User: The target, a bacterial nucleotidyltransferase domain protein, has a largely helical site where aromatic and aliphatic side chains lie beside acidic and basic ones. How can a 74-residue minibinder cover the greasy part while satisfying the charges?

Target: MELLPLSIEEQKLEAIAQEYSIRSIALFGSVLRSDFGPKSDIDILIELSPGRHYSYFDLLDIKSRFEEVFNRKVDLIEKESLRNPYRRKAILSTARTIYADHY

Starting binder: GPSDLRAALRVFRRLVRRGYSYEEAREILEEAFRLEMERLRAEGASEEELREAREEFEEALREMRREFERMRRQ

Backbone model:
């Protein structure tokens, strides 16, 4: 439906999100711009559940799962880790949600 | 905790299936563990809690070696 330079396998994204209680998944960065190319990493923003503990091992597995889905290296950013207000605003205002928890 | 051990083993299996050697996968997991320890300390973990986390990770490394040997024989 949306004009993205990569396919979105929604069922696989939902499976990952349900396993890890991920509230939303969004694309940002070059994948949304004309400078996205065959060697570009995919920038992914996730919103995690605030009541669940996530270790660096969990984050590494999530990143690896997304790399399998997109067949590309992924740069994973957790929404809660964005502390700089200008960077946070820039990312959040341009990010394109590709999965959101329905509640 | 126990969920961290299971997560570490899950990542280990995924790396090995992608063609990483035991040593390569272990190095990636050791770096993730180092970062985890830094975070736990910054969040105020006690020295006892940090020691317990180290012991859990060392147990995970032992299980990873055993699992790698099983996977290689198949």
């Amino acid at each position: 439906m949306e004009l993205l330079p990569l396919s979105i396998e929604e069922q696989k994204l939902e499976a990952i999100a349900q396993e890890y209680s991920i509230r939303s998944i969004a694309l940002f960065g070059s994948v949304l711009r004309s400078d996205f190319g065959p060697k570009s990493d995919i920038d992914i923003l996730i919103e995690l559940s605030p009541g669940r503990h996530y270790s660096y091992f969990d984050l590494l597995d999530i990143k690896s799962r997304f790399e399998e889905v997109f067949n590309r290296k992924v740069d994973l950013i957790e929404k809660e880790s964005l502390r700089n207000p200008y960077r946070r605003k820039a990312i959040l205002s341009t990010a394109r949600t590709i999965y959101a928890d329905h509640y | 905790g126990p969920s961290d051990l299971r997560a570490a083993l899950r990542v280990f299996r995924r790396l090995v299936r992608r063609g990483y050697s035991y040593e390569e996968a272990r190095e990636i997991l050791e770096e993730a563990f180092r970062l985890e320890m830094e975070r736990l300390r910054a969040e105020g973990a006690s020295e006892e809690e940090l020691r317990e986390a180290r012991e859990e990770f060392e147990e995970a490394l032992r299980e990873m070696r055993r699992e790698f040997e099983r996977m290689r024989r198949q």

Model: Every structure and binding effect here is computed, not measured. Initially, binder helix 2 lies against target Y56, F57 and L60, while helix 1 also reaches target D61, E67 and E68. Each design is compared with the working design, the best so far.

User: How would E36N with F57Q change the binder's engagement with the target?

Model: It weakens predicted engagement. Binder E36 rests against target S55 and Y56 and hydrogen-bonds to the Y56 backbone; the shorter asparagine only grazes Y56. Binder F57, in helix 3, meets the target's own F57, a contact glutamine loses. Either loss could matter.

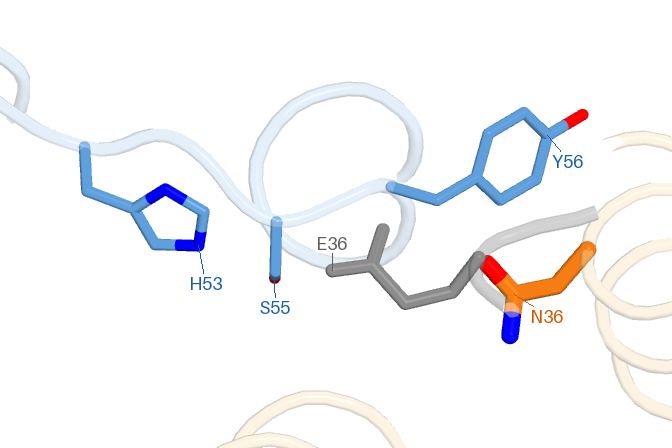
E36N near target H53, S55 and Y56, with the old side chain gray, the new orange and target residues blue. The close-ups each come from a single predicted structure, whose polar contacts are dashed; some don't hold up in repeat predictions, and the text doesn't count them.

User: Does the R10V, R14K variant gain or lose affinity?

Model: It loses much predicted affinity and has no reliable pose. In helix 1, R10 hydrogen-bonds to target Y20, and R14 forms salt bridges with target D61 and E68. Valine cannot offer such bonds, and lysine lacks arginine's broad bonding group, so both are suspects.

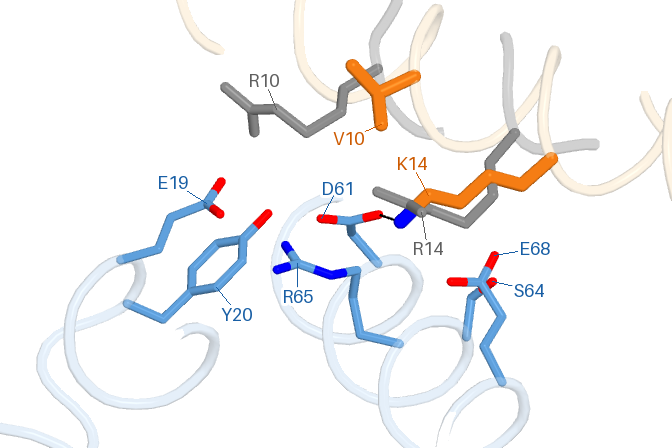
R10V and R14K near target Y20, D61 and E68.

User: If I introduce L35E and R39K, what happens to binding?

Model: Predicted binding decreases, and the pose becomes uncertain. Both original helix 2 residues lean on target Y56, and the replacements may cover its ring less well.

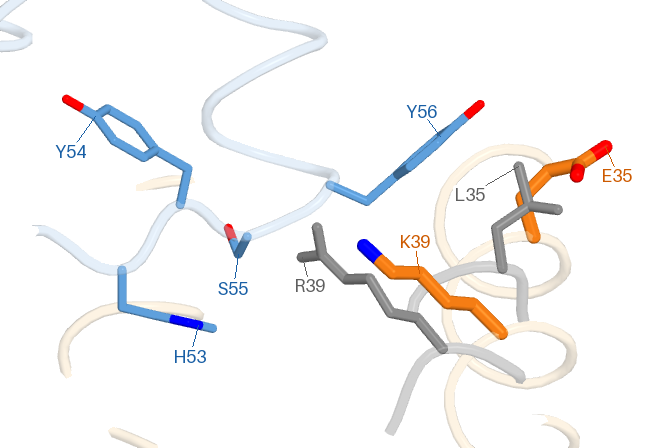
L35E and R39K near target S55 and Y56.

User: How would A7V with A8G change engagement?

Model: It greatly strengthens predicted engagement, giving a new working design. Both helix 1 alanines touch target F57. Valine keeps that contact and reaches target D61, while glycine hardly meets the ring. Binder R10 gains a salt bridge to target E19, and R14 replaces R18 in bonding to target S64. The pair may seat the helix better.

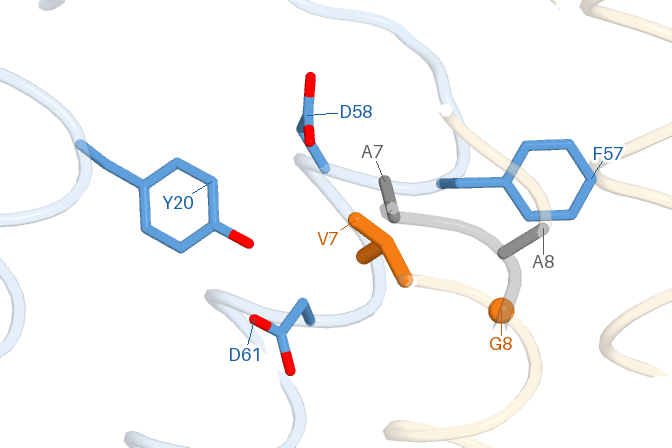
A7V and A8G near target F57 and D61.

User: Does adding S3R and F33N gain or lose affinity?

Model: It gains predicted affinity, and both are carried forward. Binder S3 has no lasting contact, whereas arginine pairs with target D58, despite the nearby positive target R52. Position 33 touches target F57 with either side chain. The salt bridge is a plausible cause, though untested alone.

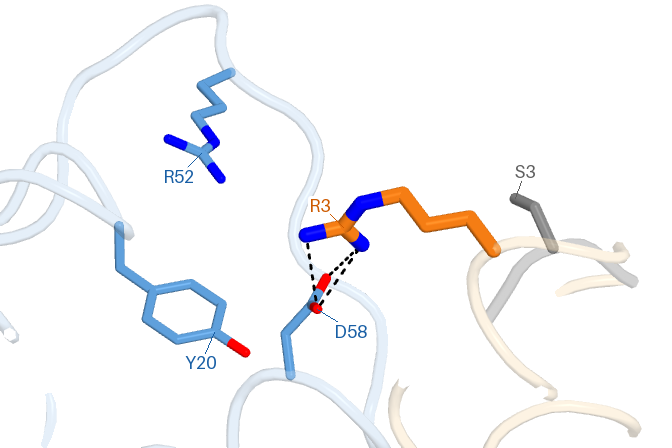
S3R near target R52 and D58.

User: What happens to binding with R14P and A32F?

Model: Predicted binding falls sharply, with no dependable pose. Proline removes R14's salt bridges and probably distorts helix 1. In helix 2, phenylalanine may be too bulky where alanine nestles against target F57.

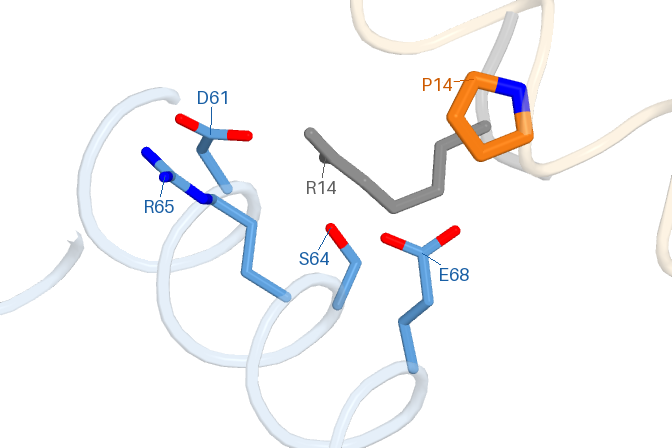
R14P laid onto the earlier pose, near target D61 and E68.

User: How would V11T with R18L change engagement?

Model: It strengthens predicted engagement, and both join the working design. Threonine keeps valine's contacts with target L60 and D61 and adds a hydrogen bond to D61, which seems to suit this boundary between greasy and acidic surface. Leucine gives up R18's salt bridge to target E67 but lies against E67 and E68. Binder Y20 now hydrogen-bonds to E67.

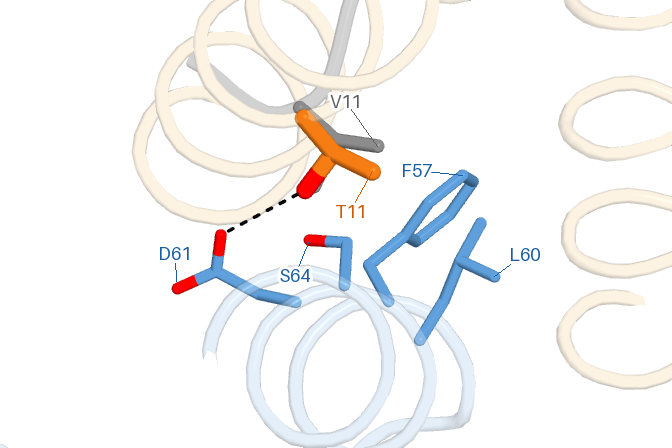
V11T near target L60 and D61.

User: Does the D4N, E36Q variant gain or lose affinity?

Model: Neither, by prediction, so the working design stays. N4 retains D4's hydrogen bond to target S55 while removing a negative charge near target D58. Q36 preserves the bond to the target Y56 backbone. Amides apparently serve as well as acids here.

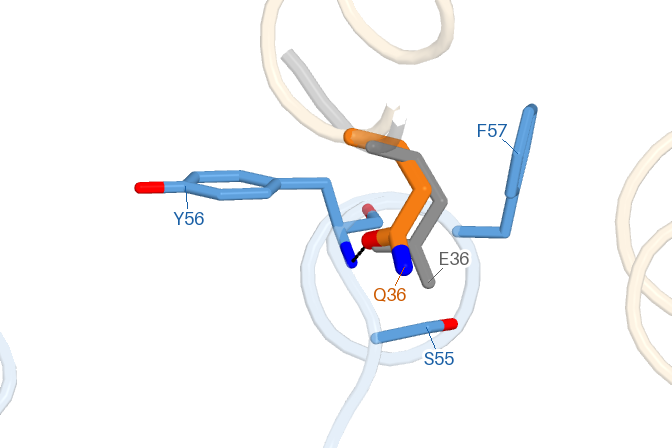
E36Q near target S55, Y56 and F57.

User: What happens to binding if D4N comes with R39M?

Model: Predicted binding stays about level, and neither is kept. N4 again holds target S55. Methionine loses R39's hydrogen bond to target H53 but touches H53 and Y56, suggesting that a long nonpolar chain suffices.

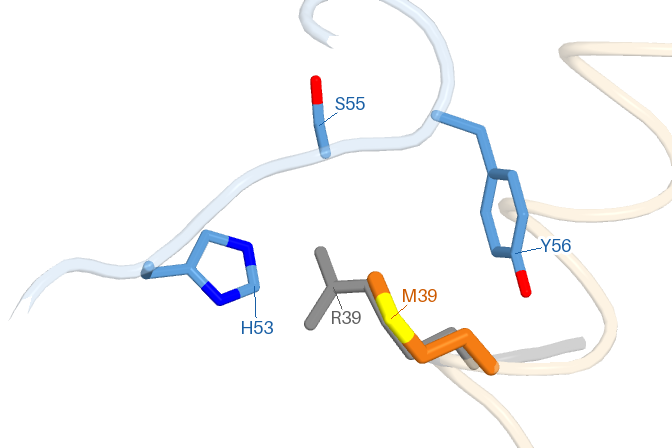
R39M near target H53 and Y56.

User: How would T11N with A32D change engagement?

Model: It greatly weakens predicted engagement, leaving no trustworthy pose. Asparagine lacks the methyl group threonine can offer target L60. Aspartate would put a charge where alanine meets target Y56 and F57, probably at a cost in shed water.

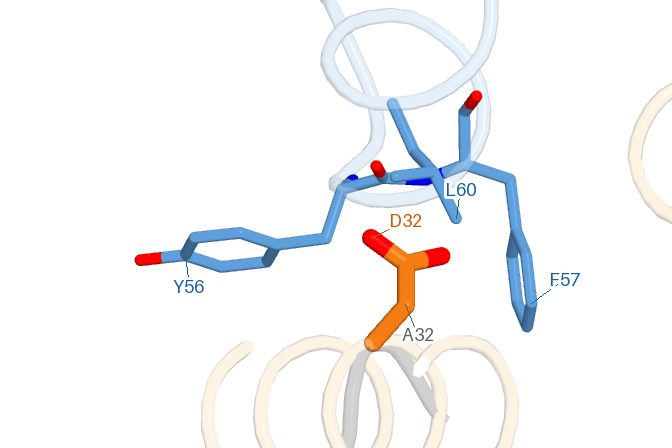
A32D laid onto the earlier pose, near target Y56, F57 and L60.

User: Does the I28T, A32K variant gain or lose affinity?

Model: It loses predicted affinity, and the binder shifts. In helix 2, threonine keeps I28's contact with target L60 and adds K63. Lysine leaves target F57, bonding to the target's L76 backbone and E78. Binder D4 loses target S55 and F57, so the new bonds may come at the expense of overall fit.

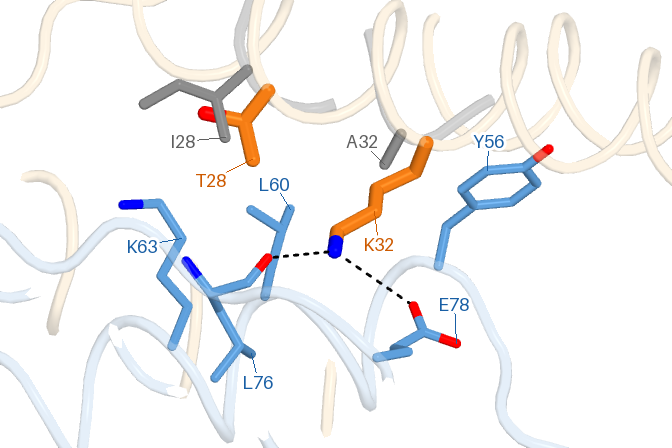
A32K and I28T near target Y56, L60 and E78, with the old binder laid onto the new pose.

User: What happens to binding with R10W and E36V?

Model: Predicted binding drops steeply, and no clear pose emerges. Tryptophan cannot replace R10's salt bridges to target E19 and D61, and valine's side chain cannot hydrogen-bond to the target Y56 backbone. This design alone cannot separate the two.

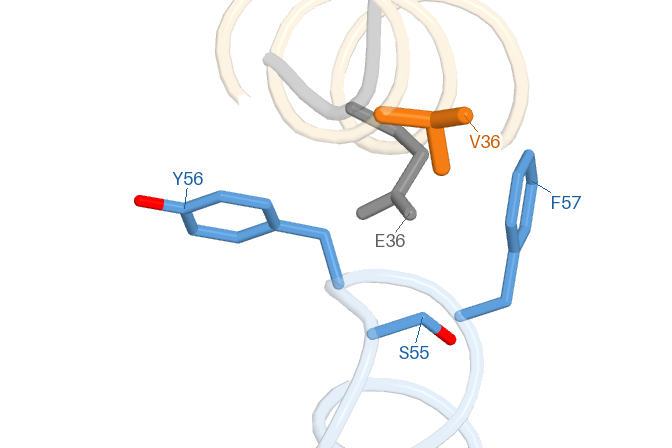
E36V laid onto the earlier pose, near target S55, Y56 and F57.

User: How would E36V with R17K change engagement?

Model: It leaves predicted engagement essentially unchanged, and neither is adopted. Valine loses the backbone bond but still touches target Y56 and F57. Lysine drops R17's salt bridge to target E68. Both bonds look dispensable, which points to R10W in the previous design.

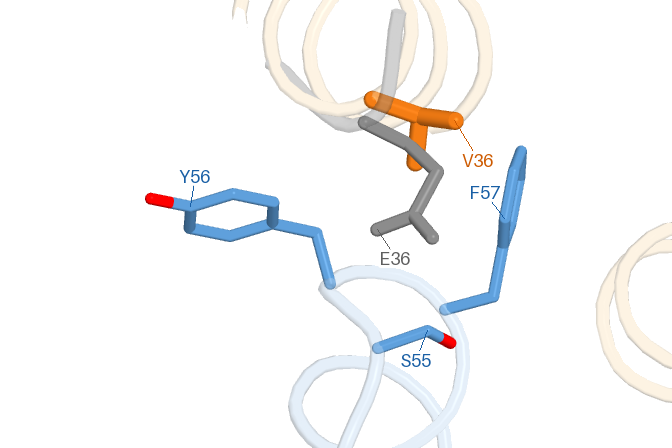
E36V near target S55, Y56 and F57.

User: Does the R14V, N33Y variant gain or lose affinity?

Model: It loses a great deal of predicted affinity. Valine touches target S64 and E68 but forfeits arginine's salt bridges and its hydrogen bond to S64. Tyrosine contacts target F57 just as asparagine does, making position 14 the likelier cause.

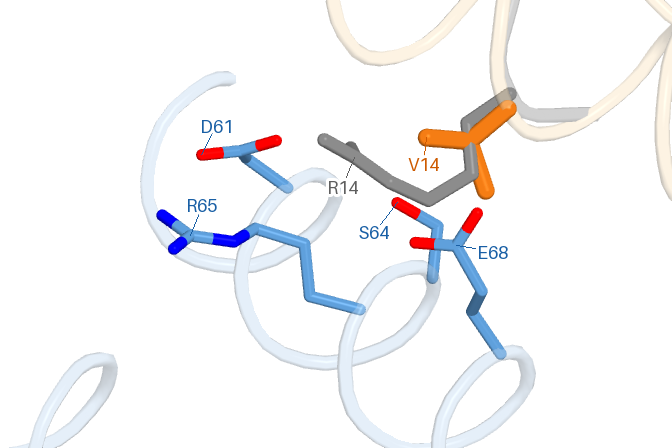
R14V near target D61, S64 and E68.

User: What happens to binding with Y20D and A32L?

Model: Predicted binding decreases greatly, without a settled pose. Binder Y20, in a loop, bonds to target E67 and rests on K73; aspartate could repel E67. Leucine may crowd the target rings that A32 touches.

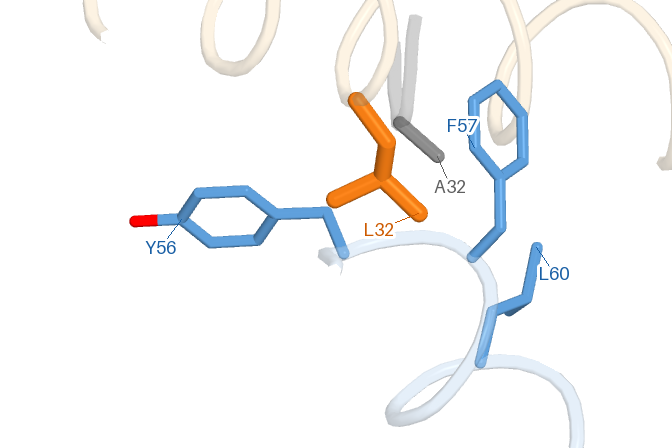
A32L laid onto the earlier pose, near target Y56, F57 and L60.

User: How would D4E with R14Y change engagement?

Model: It weakens predicted engagement severely. The longer E4 loses target F57 and only brushes S55. Tyrosine hydrogen-bonds to target E67 but replaces neither of R14's salt bridges, and binder T11 loses its bond to target D61.

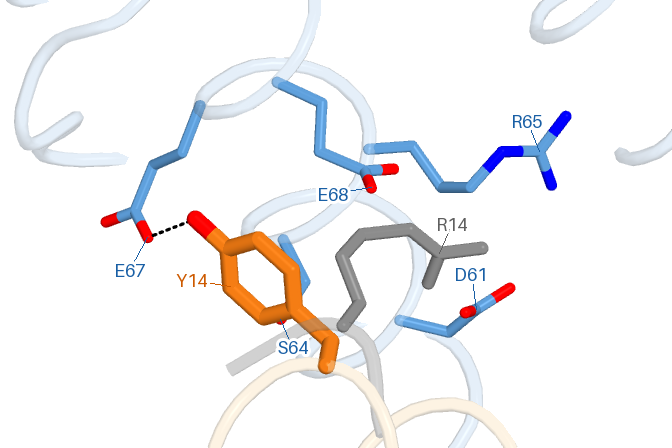
R14Y near target D61, E67 and E68.

User: Does the R14H, L35I variant gain or lose affinity?

Model: It loses substantial predicted affinity. Isoleucine keeps leucine's contact with target Y56. Histidine hydrogen-bonds to target E67 and E68 but misses D61, and binder D4 and T11 lose their hydrogen bonds. Arginine's reach and charge seem hard to replace.

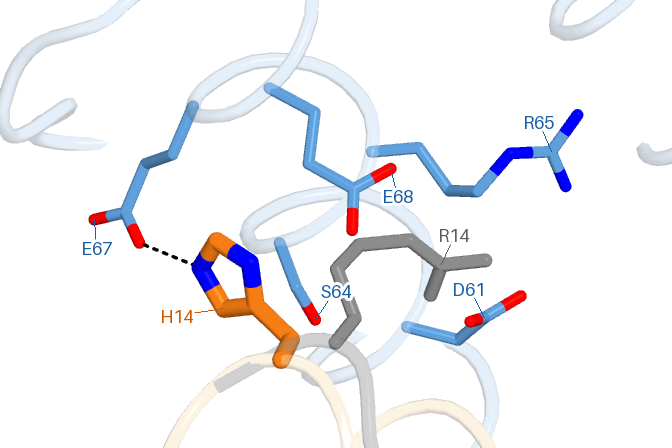
R14H near target D61, E67 and E68.

User: Which design is best overall, and what does this target want?

Model: The best carries S3R, A7V, A8G, V11T, R18L and F33N, with a confidently modelled interface and far better predicted binding than the start.

Final binder: GPRDLRVGLRTFRRLVRLGYSYEEAREILEEANRLEMERLRAEGASEEELREAREEFEEALREMRREFERMRRQ

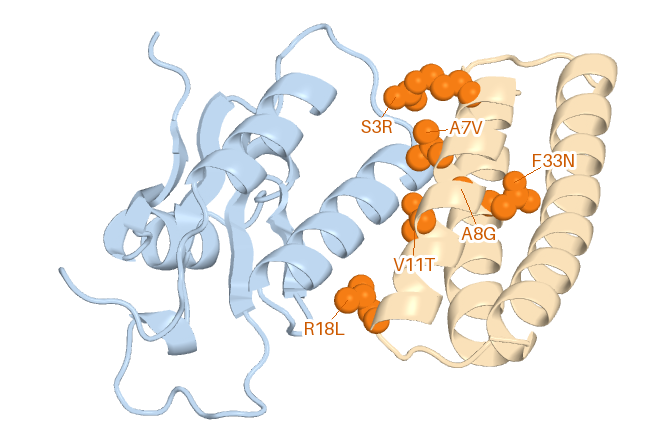
The final complex, target pale blue and binder pale orange, with side chains changed from the start as orange spheres.

Substitutions came in pairs, so individual roles remain inferences. The predictions favor arginines at binder positions 10 and 14, spanning target E19, D61 and E68, with R3 beside target D58. They favor compact side chains against target Y56, F57 and L60: valine at binder position 7, paired with G8, alanine at 32, and threonine at 11, which also bonds to target D61. Binder L18 and Y20 cover the edge around target E67, while L35 and binder F57 meet the target's rings.

Binder position 4 tolerates aspartate or asparagine, 36 glutamate, glutamine or valine, and 39 arginine or methionine. The predictions argue against bulk or charge at 32 and against replacing R10 or R14, even with another hydrogen-bonding side chain.